# An antibody Fv against a bacterial cupin domain-containing protein

We began with an antibody Fv set against a bacterial cupin domain-containing protein, with loops from both antibody chains at the interface.

Target: MKKNANLYDPSSASLSEEVTETLYVDEWVRIERIISTGQASPEGFWYDQKENEWVCVLEGQGAIQWEDGSTKVLDRGEWVLIPAHVRHRVLSTSATPPCIWLAFFWKC

Starting design: VH: QVQLQQWGAGLLKPSETLSLTCAVYGGPFSGYYWSWIRQPPGKGLEWIGEINSSGRTNYNPSLKSRVTMSVDTSKNQFSLKVSSVTAADTAVYFCARVNILLQAMDVWGKGTTVTVSS VL: QSVLTQPPSASGTPGQRVSISCSGSSSNIRYSKVWWYQQLPGTAPKLLIFYNNKRPSGVPDRFSGSKSGTSASLAISGLRSEDEADYYCAAELGSTLDVVFGTGTKVTVL

The two are predicted to dock like this:
Amino acid sequence: MKKNANLYDPSSASLSEEVTETLYVDEWVRIERIISTGQASPEGFWYDQKENEWVCVLEGQGAIQWEDGSTKVLDRGEWVLIPAHVRHRVLSTSATPPCIWLAFFWKC
Amino acid sequence: QVQLQQWGAGLLKPSETLSLTCAVYGGPFSGYYWSWIRQPPGKGLEWIGEINSSGRTNYNPSLKSRVTMSVDTSKNQFSLKVSSVTAADTAVYFCARVNILLQAMDVWGKGTTVTVSS
Amino acid sequence: QSVLTQPPSASGTPGQRVSISCSGSSSNIRYSKVWWYQQLPGTAPKLLIFYNNKRPSGVPDRFSGSKSGTSASLAISGLRSEDEADYYCAAELGSTLDVVFGTGTKVTVL
């Protein structure tokens, strides 16, 4: 018997590391769930990605910083669009509750 | 099904410029990155760099000062130049398609052997 | 500086399970996904695993990948003679988009 998939049902895996799960991928779109438990990008690290990204916070809180120093704090239900090659980093994530991200990626 | 065909000079003298071209058949040129990878005899793979249809490039920093890549979108082709070659540049050179959403080189050319005389 | 280290060789008999490690750092494997490529003798590499553990169409399910922390692993279950090849892991270096290949592992089927 198969269970329904549930984005709020975190893995029983270790909470000491960020967990990224690829939910779907094809030539046009990728969908990921990311579970963070306080992890953030290390100092000096920037994502510079080839895809456009739409990302929301399903639970907890996550903060994103852009290269110009601006930041956006995302609470439950809040989202942001990150165009391809726009450099950004994860500034902070909540640990209690864990920050659950849902991300959609597509090519330009 | 996408196919990559590659060509270029296979025998060079030190200080010459290596020049290779790869043509894309059976699929779109835009919407992908296009990469060059080399493999010295008996050794592992080394990523050289990548380019997209608008000319945006990313180069291996250890080779960046000698590498130039270009595209010709009217011919669905991309090219590699490596200046000031030495015997250390002797390798099989592969072109490959980078699928952006897989973040992977999912189609490869058959390779071109380049020998730099010592 | 970023290096993905693999054992130079691994071997097994037909039907056995062989695992290949790929050891990296926080600048590559921890924050990036891991790919695996298979290179049969005399041929171009072929994509075997993407996104740590996903198989492209046509890759048998006896190939599996995993990632934890700064390390990744490729496992070949039910080893067959046609699996004799070189295997390379790969990852992107964080903010530079550079691709780094692992040092490569030659799998021999005894």
């Amino acid at each position: 018997m198969k269970k329904n998939a549930n984005l709020y049902d975190p893995s029983s895996a270790s909470l000491s590391e960020e967990v990224t799960e690829t939910l779907y991928v094809d030539e046009w779109v990728r969908i990921e769930r990311i579970i963070s438990t306080g992890q953030a990008s290390p100092e000096g690290f920037w994502y510079d990605q080839k895809e456009n990204e739409w990302v929301c916070v399903l639970e907890g809180q996550g903060a994103i910083q852009w290269e110009d120093g601006s930041t956006k704090v995302l609470d439950r239900g809040e989202w942001v669009l990150i165009p391809a090659h726009v450099r950004h980093r994860v500034l902070s994530t909540s640990a209690t509750p864990p920050c659950i991200w849902l991300a959609f990626f597509w090519k330009c | 099904q996408v196919q990559l065909q590659q060509w270029g000079a296979g025998l060079l003298k030190p200080s010459e410029t290596l020049s290779l071209t790869c043509a894309v058949y059976g699929g779109p040129f835009s919407g992908y990155y296009w990469s060059w990878i080399r493999q010295p005899p008996g050794k592992g793979l080394e990523w050289i760099g990548e380019i997209n249809s608008s000319g945006r490039t990313n180069y291996n920093p250890s080779l960046k000062s000698r590498v130039t890549m270009s595209v010709d979108t009217s011919k669905n082709q991309f090219s590699l130049k490596v200046s000031s070659v030495t015997a250390a540049d002797t390798a099989v050179y592969f072109c490959a398609r980078v699928n952006i959403l897989l973040q992977a080189m999912d189609v490869w050319g058959k390779g071109t052997t380049v020998t730099v005389s010592s | 500086q970023s290096v993905l280290t693999q054992p130079p060789s691994a071997s097994g008999t037909p039907g056995q399970r062989v695992s290949i490690s790929c050891s990296g750092s926080s600048s590559n494997i921890r924050y990036s996904k891991v790919w695996w490529y298979q290179q049969l003798p005399g041929t171009a590499p072929k994509l075997l695993i993407f996104y740590n553990n996903k198989r492209p169409s046509g890759v048998p399910d006896r190939f599996s990948g995993s990632k934890s922390g700064t390390s990744a692993s490729l496992a070949i279950s039910g080893l067959r003679s046609e699996d004799e090849a070189d295997y390379y892991c790969a990852a992107e270096l964080g903010s530079t988009l550079d691709v780094v290949f692992g040092t490569g592992t030659k799998v021999t089927v005894l």

Every structure and outcome here was computed by comparing predicted interfaces, and none was measured. Numbering runs sequentially along each chain.

Heavy-chain Leu101 lay against target Glu27, Trp28, Val29, Phe105 and Trp106, while heavy-chain Tyr33, Glu50 and Ile100 gathered around target Lys50. Light-chain Tyr31 rested on target Pro42 and Phe45, and light-chain Tyr51 met target Arg30. Each variant was made from, and compared with, the best design so far, which we will call the working design.

## Around the target's loops

The first variant had alanine in place of light-chain Gly94, in CDR-L3, and interaction with the target was predicted to be favoured. Glycine had only grazed target Phe45 and Trp46. Alanine settled against target Tyr47 and formed a hydrogen bond between its backbone and that of target Asp48, while light-chain Leu97 reached target Lys50. The methyl group probably added packing and steadied the loop. We carried it forward.

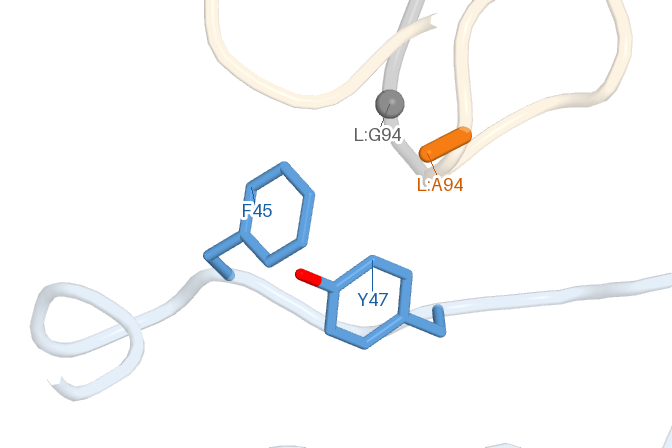
Alanine in place of light-chain Gly94, with the old residue gray, the new one orange, and target Phe45 and Tyr47 blue. Here and below, any dashes link polar atoms that lie close in one sampled model; the description keeps to bonds found in a majority of the models.

Threonine in place of heavy-chain Gly31, in CDR-H1, was classed as neutral for predicted affinity. The backbone hydrogen bond to target Lys107 persisted, and threonine added packing against target Trp28 and Lys107. That extra contact brought no evident benefit, so glycine stayed.

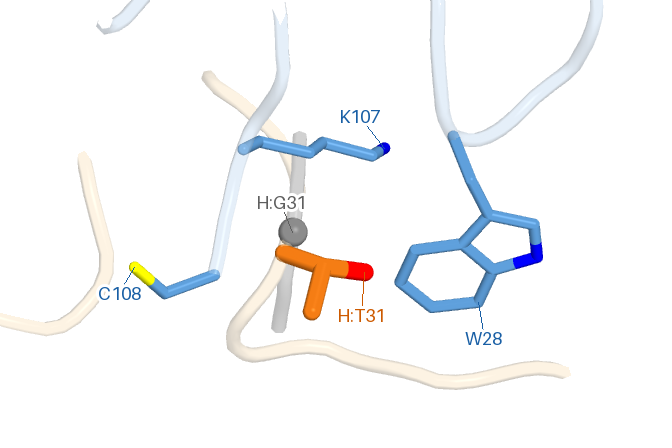
Threonine in place of heavy-chain Gly31, with target Trp28, Lys107 and Cys108.

For lysine in place of heavy-chain Glu50, in CDR-H2, the modelled outcome was a large loss of engagement. Glutamate had formed a salt bridge with target Lys50. The variant could not be placed reliably, so its contacts are unknown, but repulsion between two lysines is a reasonable inference.

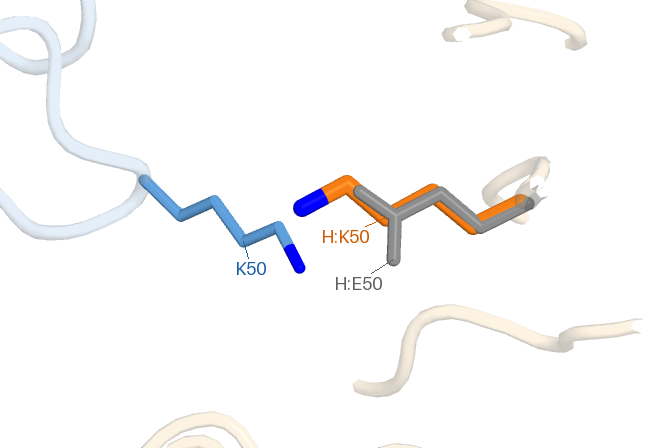
Lysine in place of heavy-chain Glu50, laid onto the earlier design's pose, with target Lys50.

Next came lysine in place of light-chain Tyr31, in CDR-L1, which badly hurt predicted binding. The ring had covered target Pro42 and Phe45, whereas lysine merely brushed target Glu17. Among other shifts, heavy-chain Arg56 gained a salt bridge to target Asp48, and light-chain Glu92 lost one to target Lys50. A flexible, charged side chain apparently suited this nonpolar patch poorly.

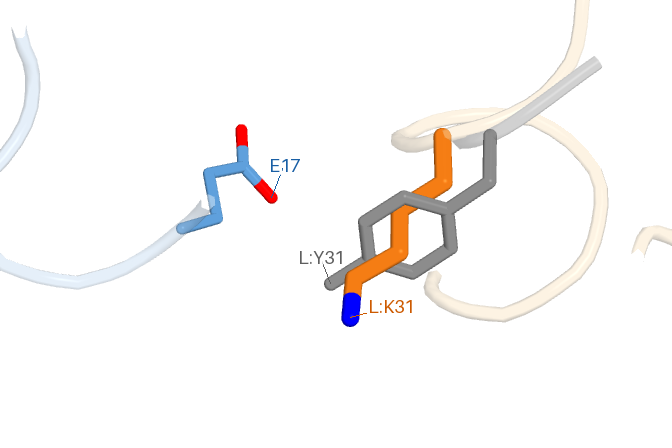
Lysine in place of light-chain Tyr31, with the old binder laid onto the new pose and target Glu17 drawn.

With valine in place of light-chain Ser95, in CDR-L3, computed engagement fell far below that of the working design. Both residues touched target Phe45, but the backbone hydrogen bond to target Arg87 disappeared. So did those from light-chain Ala94 to target Asp48 and from heavy-chain Gly31 to target Lys107. Valine branches close to the backbone and may have distorted the loop.

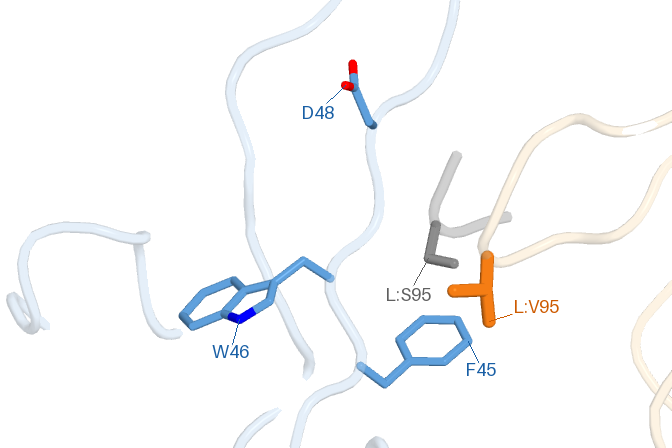
Valine in place of light-chain Ser95, with target Phe45, Trp46 and Asp48.

## CDR-L1 and the flank of CDR-H3

With aspartate in place of light-chain Asn28, the predicted interaction was favoured. Asparagine had made no lasting target contact, and aspartate only skimmed target Phe45, so the contacts do not explain the gain. Aspartate joined light-chain Ala94 in the working design.

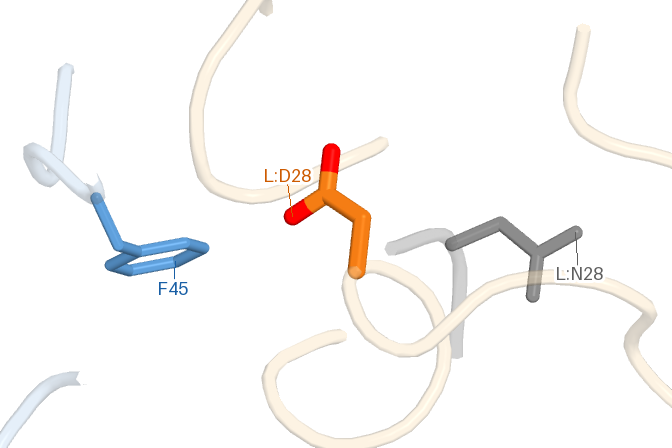
Aspartate in place of light-chain Asn28, with target Phe45.

Tryptophan in place of light-chain Tyr31 was predicted to be strongly affinity-reducing. Tyrosine by now lay against target Tyr47 as well as Pro42 and Phe45, and tryptophan kept only the latter pair. Being aromatic was evidently insufficient, and tyrosine's shape or hydroxyl may have mattered.

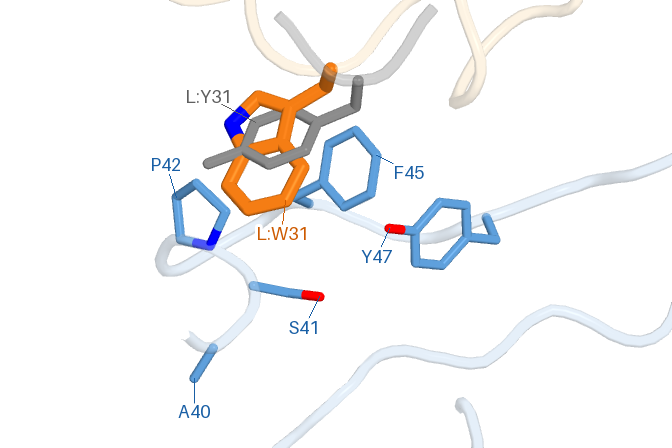
Tryptophan in place of light-chain Tyr31, with target Pro42, Phe45 and Tyr47.

Alanine in place of heavy-chain Gln103, in CDR-H3, brought essentially no change in modelled engagement. Glutamine's hydrogen bond to target Glu51 went unreplaced, and light-chain Tyr51 lost its bond to target Glu32. Perhaps water served these polar groups about as well. We kept glutamine.

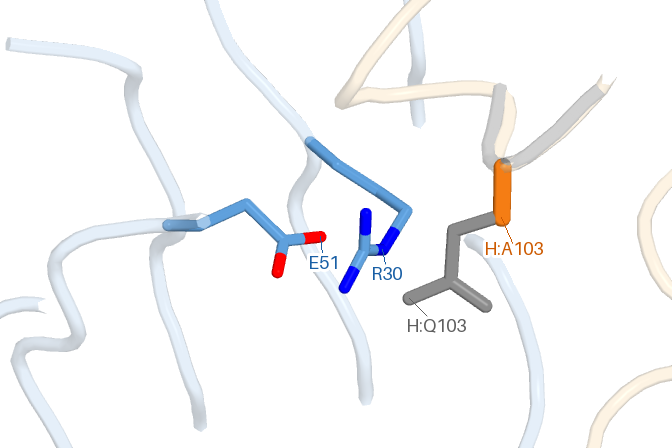
Alanine in place of heavy-chain Gln103, with target Arg30 and Glu51.

Binding was then computed for arginine in place of light-chain Tyr31, and it suffered greatly. Arginine retained target Pro42 but gave up Phe45 and Tyr47, and light-chain Ser95 lost its backbone bond to target Arg87. Extra packing by heavy-chain Leu101 did not compensate. Like lysine and tryptophan, arginine seemed unable to reproduce tyrosine's fit.

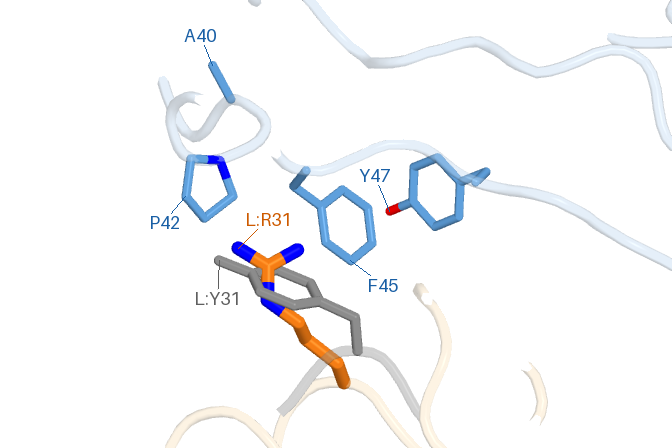
Arginine in place of light-chain Tyr31, with target Ala40, Pro42, Phe45 and Tyr47.

## CDR-H3 and CDR-L2 beside target Arg30

Valine in place of heavy-chain Leu101, in CDR-H3, reduced predicted engagement relative to the working design. Valine kept the backbone hydrogen bond to target Arg30 and added packing against target Arg30 and Lys107, but lost target Phe105. Heavy-chain Ile100 also came away from target Glu51. The shorter side chain probably could not reach across the site.

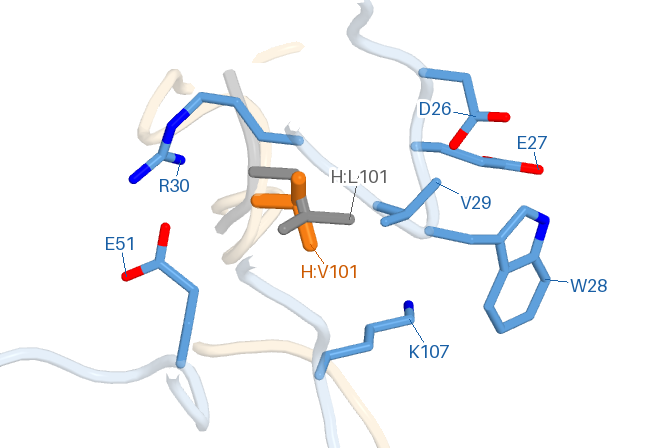
Valine in place of heavy-chain Leu101, with target Asp26 through Arg30, Glu51 and Lys107.

With lysine in place of heavy-chain Leu101, the modelled interaction was heavily disfavoured. No trustworthy arrangement of the complex emerged. We can only infer that a charge was unwelcome where leucine had met target Trp28, Val29, Phe105 and Trp106.

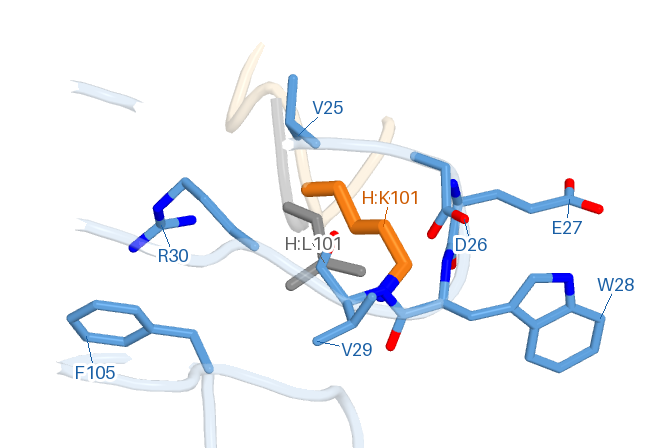
Lysine in place of heavy-chain Leu101, laid onto the earlier design's pose, with target Val25 through Arg30 and Phe105.

Phenylalanine in place of heavy-chain Leu101 was classed as sharply reducing predicted affinity. The ring kept leucine's packing partners and added target Glu51 and Lys107. However, the backbone bond to target Arg30 vanished, as did the bond from heavy-chain Gln103 to target Glu51. The added bulk may have displaced the loop even while touching more of the target.

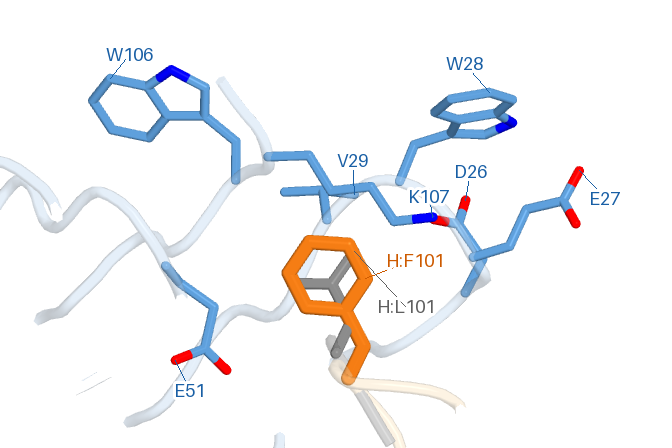
Phenylalanine in place of heavy-chain Leu101, with target Asp26 through Val29, Glu51, Trp106 and Lys107.

For leucine in place of light-chain Tyr51, in CDR-L2, the computed outcome was an improvement in engagement. Tyrosine had leaned on target Arg30 and Glu32 and hydrogen-bonded to both. Leucine packed against target Val25 and Arg30, and light-chain Lys33 regained a salt bridge to target Glu32, despite lying near the like-charged target Arg30. A compact nonpolar residue may have suited these strands while leaving the glutamate free for lysine. We carried leucine forward.

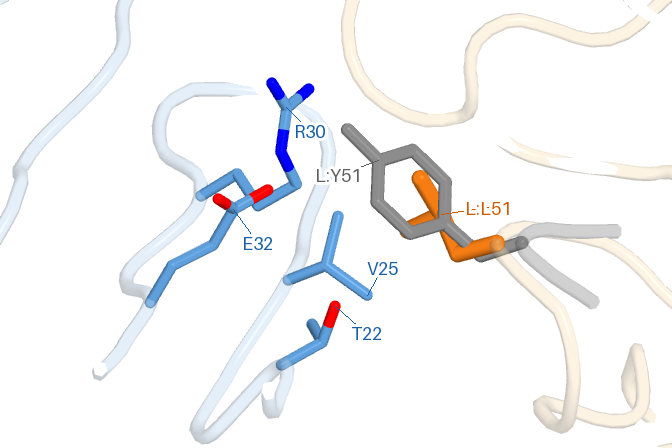
Leucine in place of light-chain Tyr51, with target Thr22, Val25, Arg30 and Glu32.

Tryptophan in place of heavy-chain Leu101 was evaluated next, and it severely hurt predicted binding. The backbone bond to target Arg30 survived, but the ring touched only target Glu27 and Lys107, abandoning leucine's hydrophobic partners. Heavy-chain Leu102 also lost target Val25. Tryptophan was presumably too large for the site.

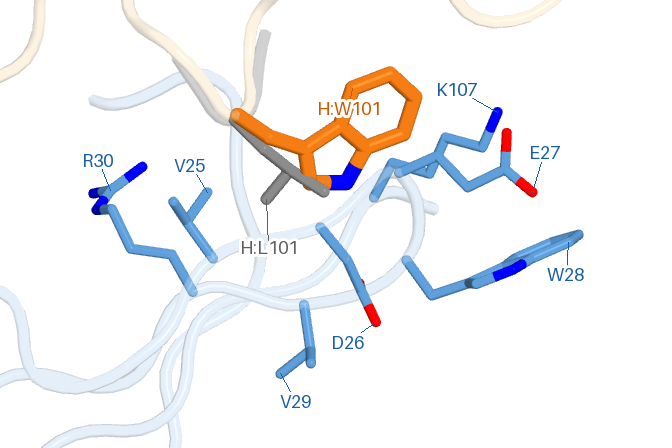
Tryptophan in place of heavy-chain Leu101, with target Val25 through Arg30 and Lys107.

## CDR-H1 beside target Lys50

With tryptophan in place of heavy-chain Tyr33, predicted engagement was comparable to that of the working design. Either ring lay against target Lys50, although heavy-chain Leu102 lost contact with target Val25. Both aromatic faces seemed adequate for the lysine's hydrocarbon stem, and tyrosine stayed.

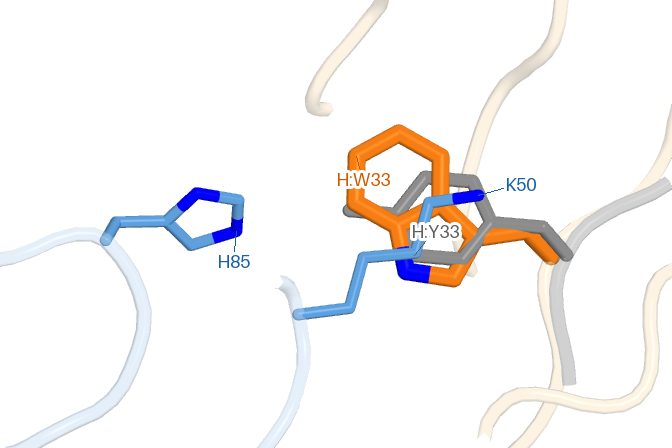
Tryptophan in place of heavy-chain Tyr33, with target Lys50 and His85.

## The whole interface

The best design carried three light-chain substitutions: aspartate in place of Asn28, leucine in place of Tyr51 and alanine in place of Gly94. Its predicted binding ranked far above that of the start, and its interface was modelled with confidence.

Final design: VH: QVQLQQWGAGLLKPSETLSLTCAVYGGPFSGYYWSWIRQPPGKGLEWIGEINSSGRTNYNPSLKSRVTMSVDTSKNQFSLKVSSVTAADTAVYFCARVNILLQAMDVWGKGTTVTVSS VL: QSVLTQPPSASGTPGQRVSISCSGSSSDIRYSKVWWYQQLPGTAPKLLIFLNNKRPSGVPDRFSGSKSGTSASLAISGLRSEDEADYYCAAELASTLDVVFGTGTKVTVL

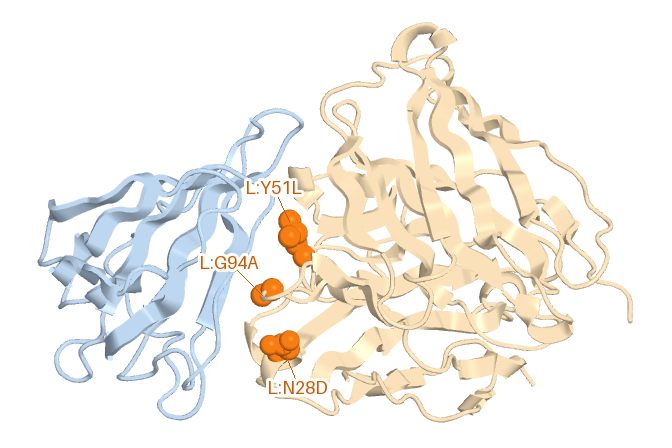
The final complex, with the target pale blue, the binder pale orange, and side chains that differ from the start as orange spheres.

So what did this target want? On the heavy chain, the predictions favoured a medium-sized aliphatic residue, Leu101, against target Trp28, Val29, Phe105 and Trp106, and an acidic Glu50 opposite target Lys50. On the light chain, they favoured the ring of Tyr31 over target Pro42, Phe45 and Tyr47, small residues at Ala94 and Ser95, and nonpolar Leu51 beside target Val25 and Arg30. They also preferred light-chain Asp28, for reasons that remained unclear.

Heavy-chain positions 31, 33 and 103 each tolerated the one substitution tried. The predictions argued against shrinking, enlarging or charging heavy-chain Leu101, reversing the charge of heavy-chain Glu50, putting a basic residue or larger ring at light-chain Tyr31, and placing branched valine at light-chain Ser95.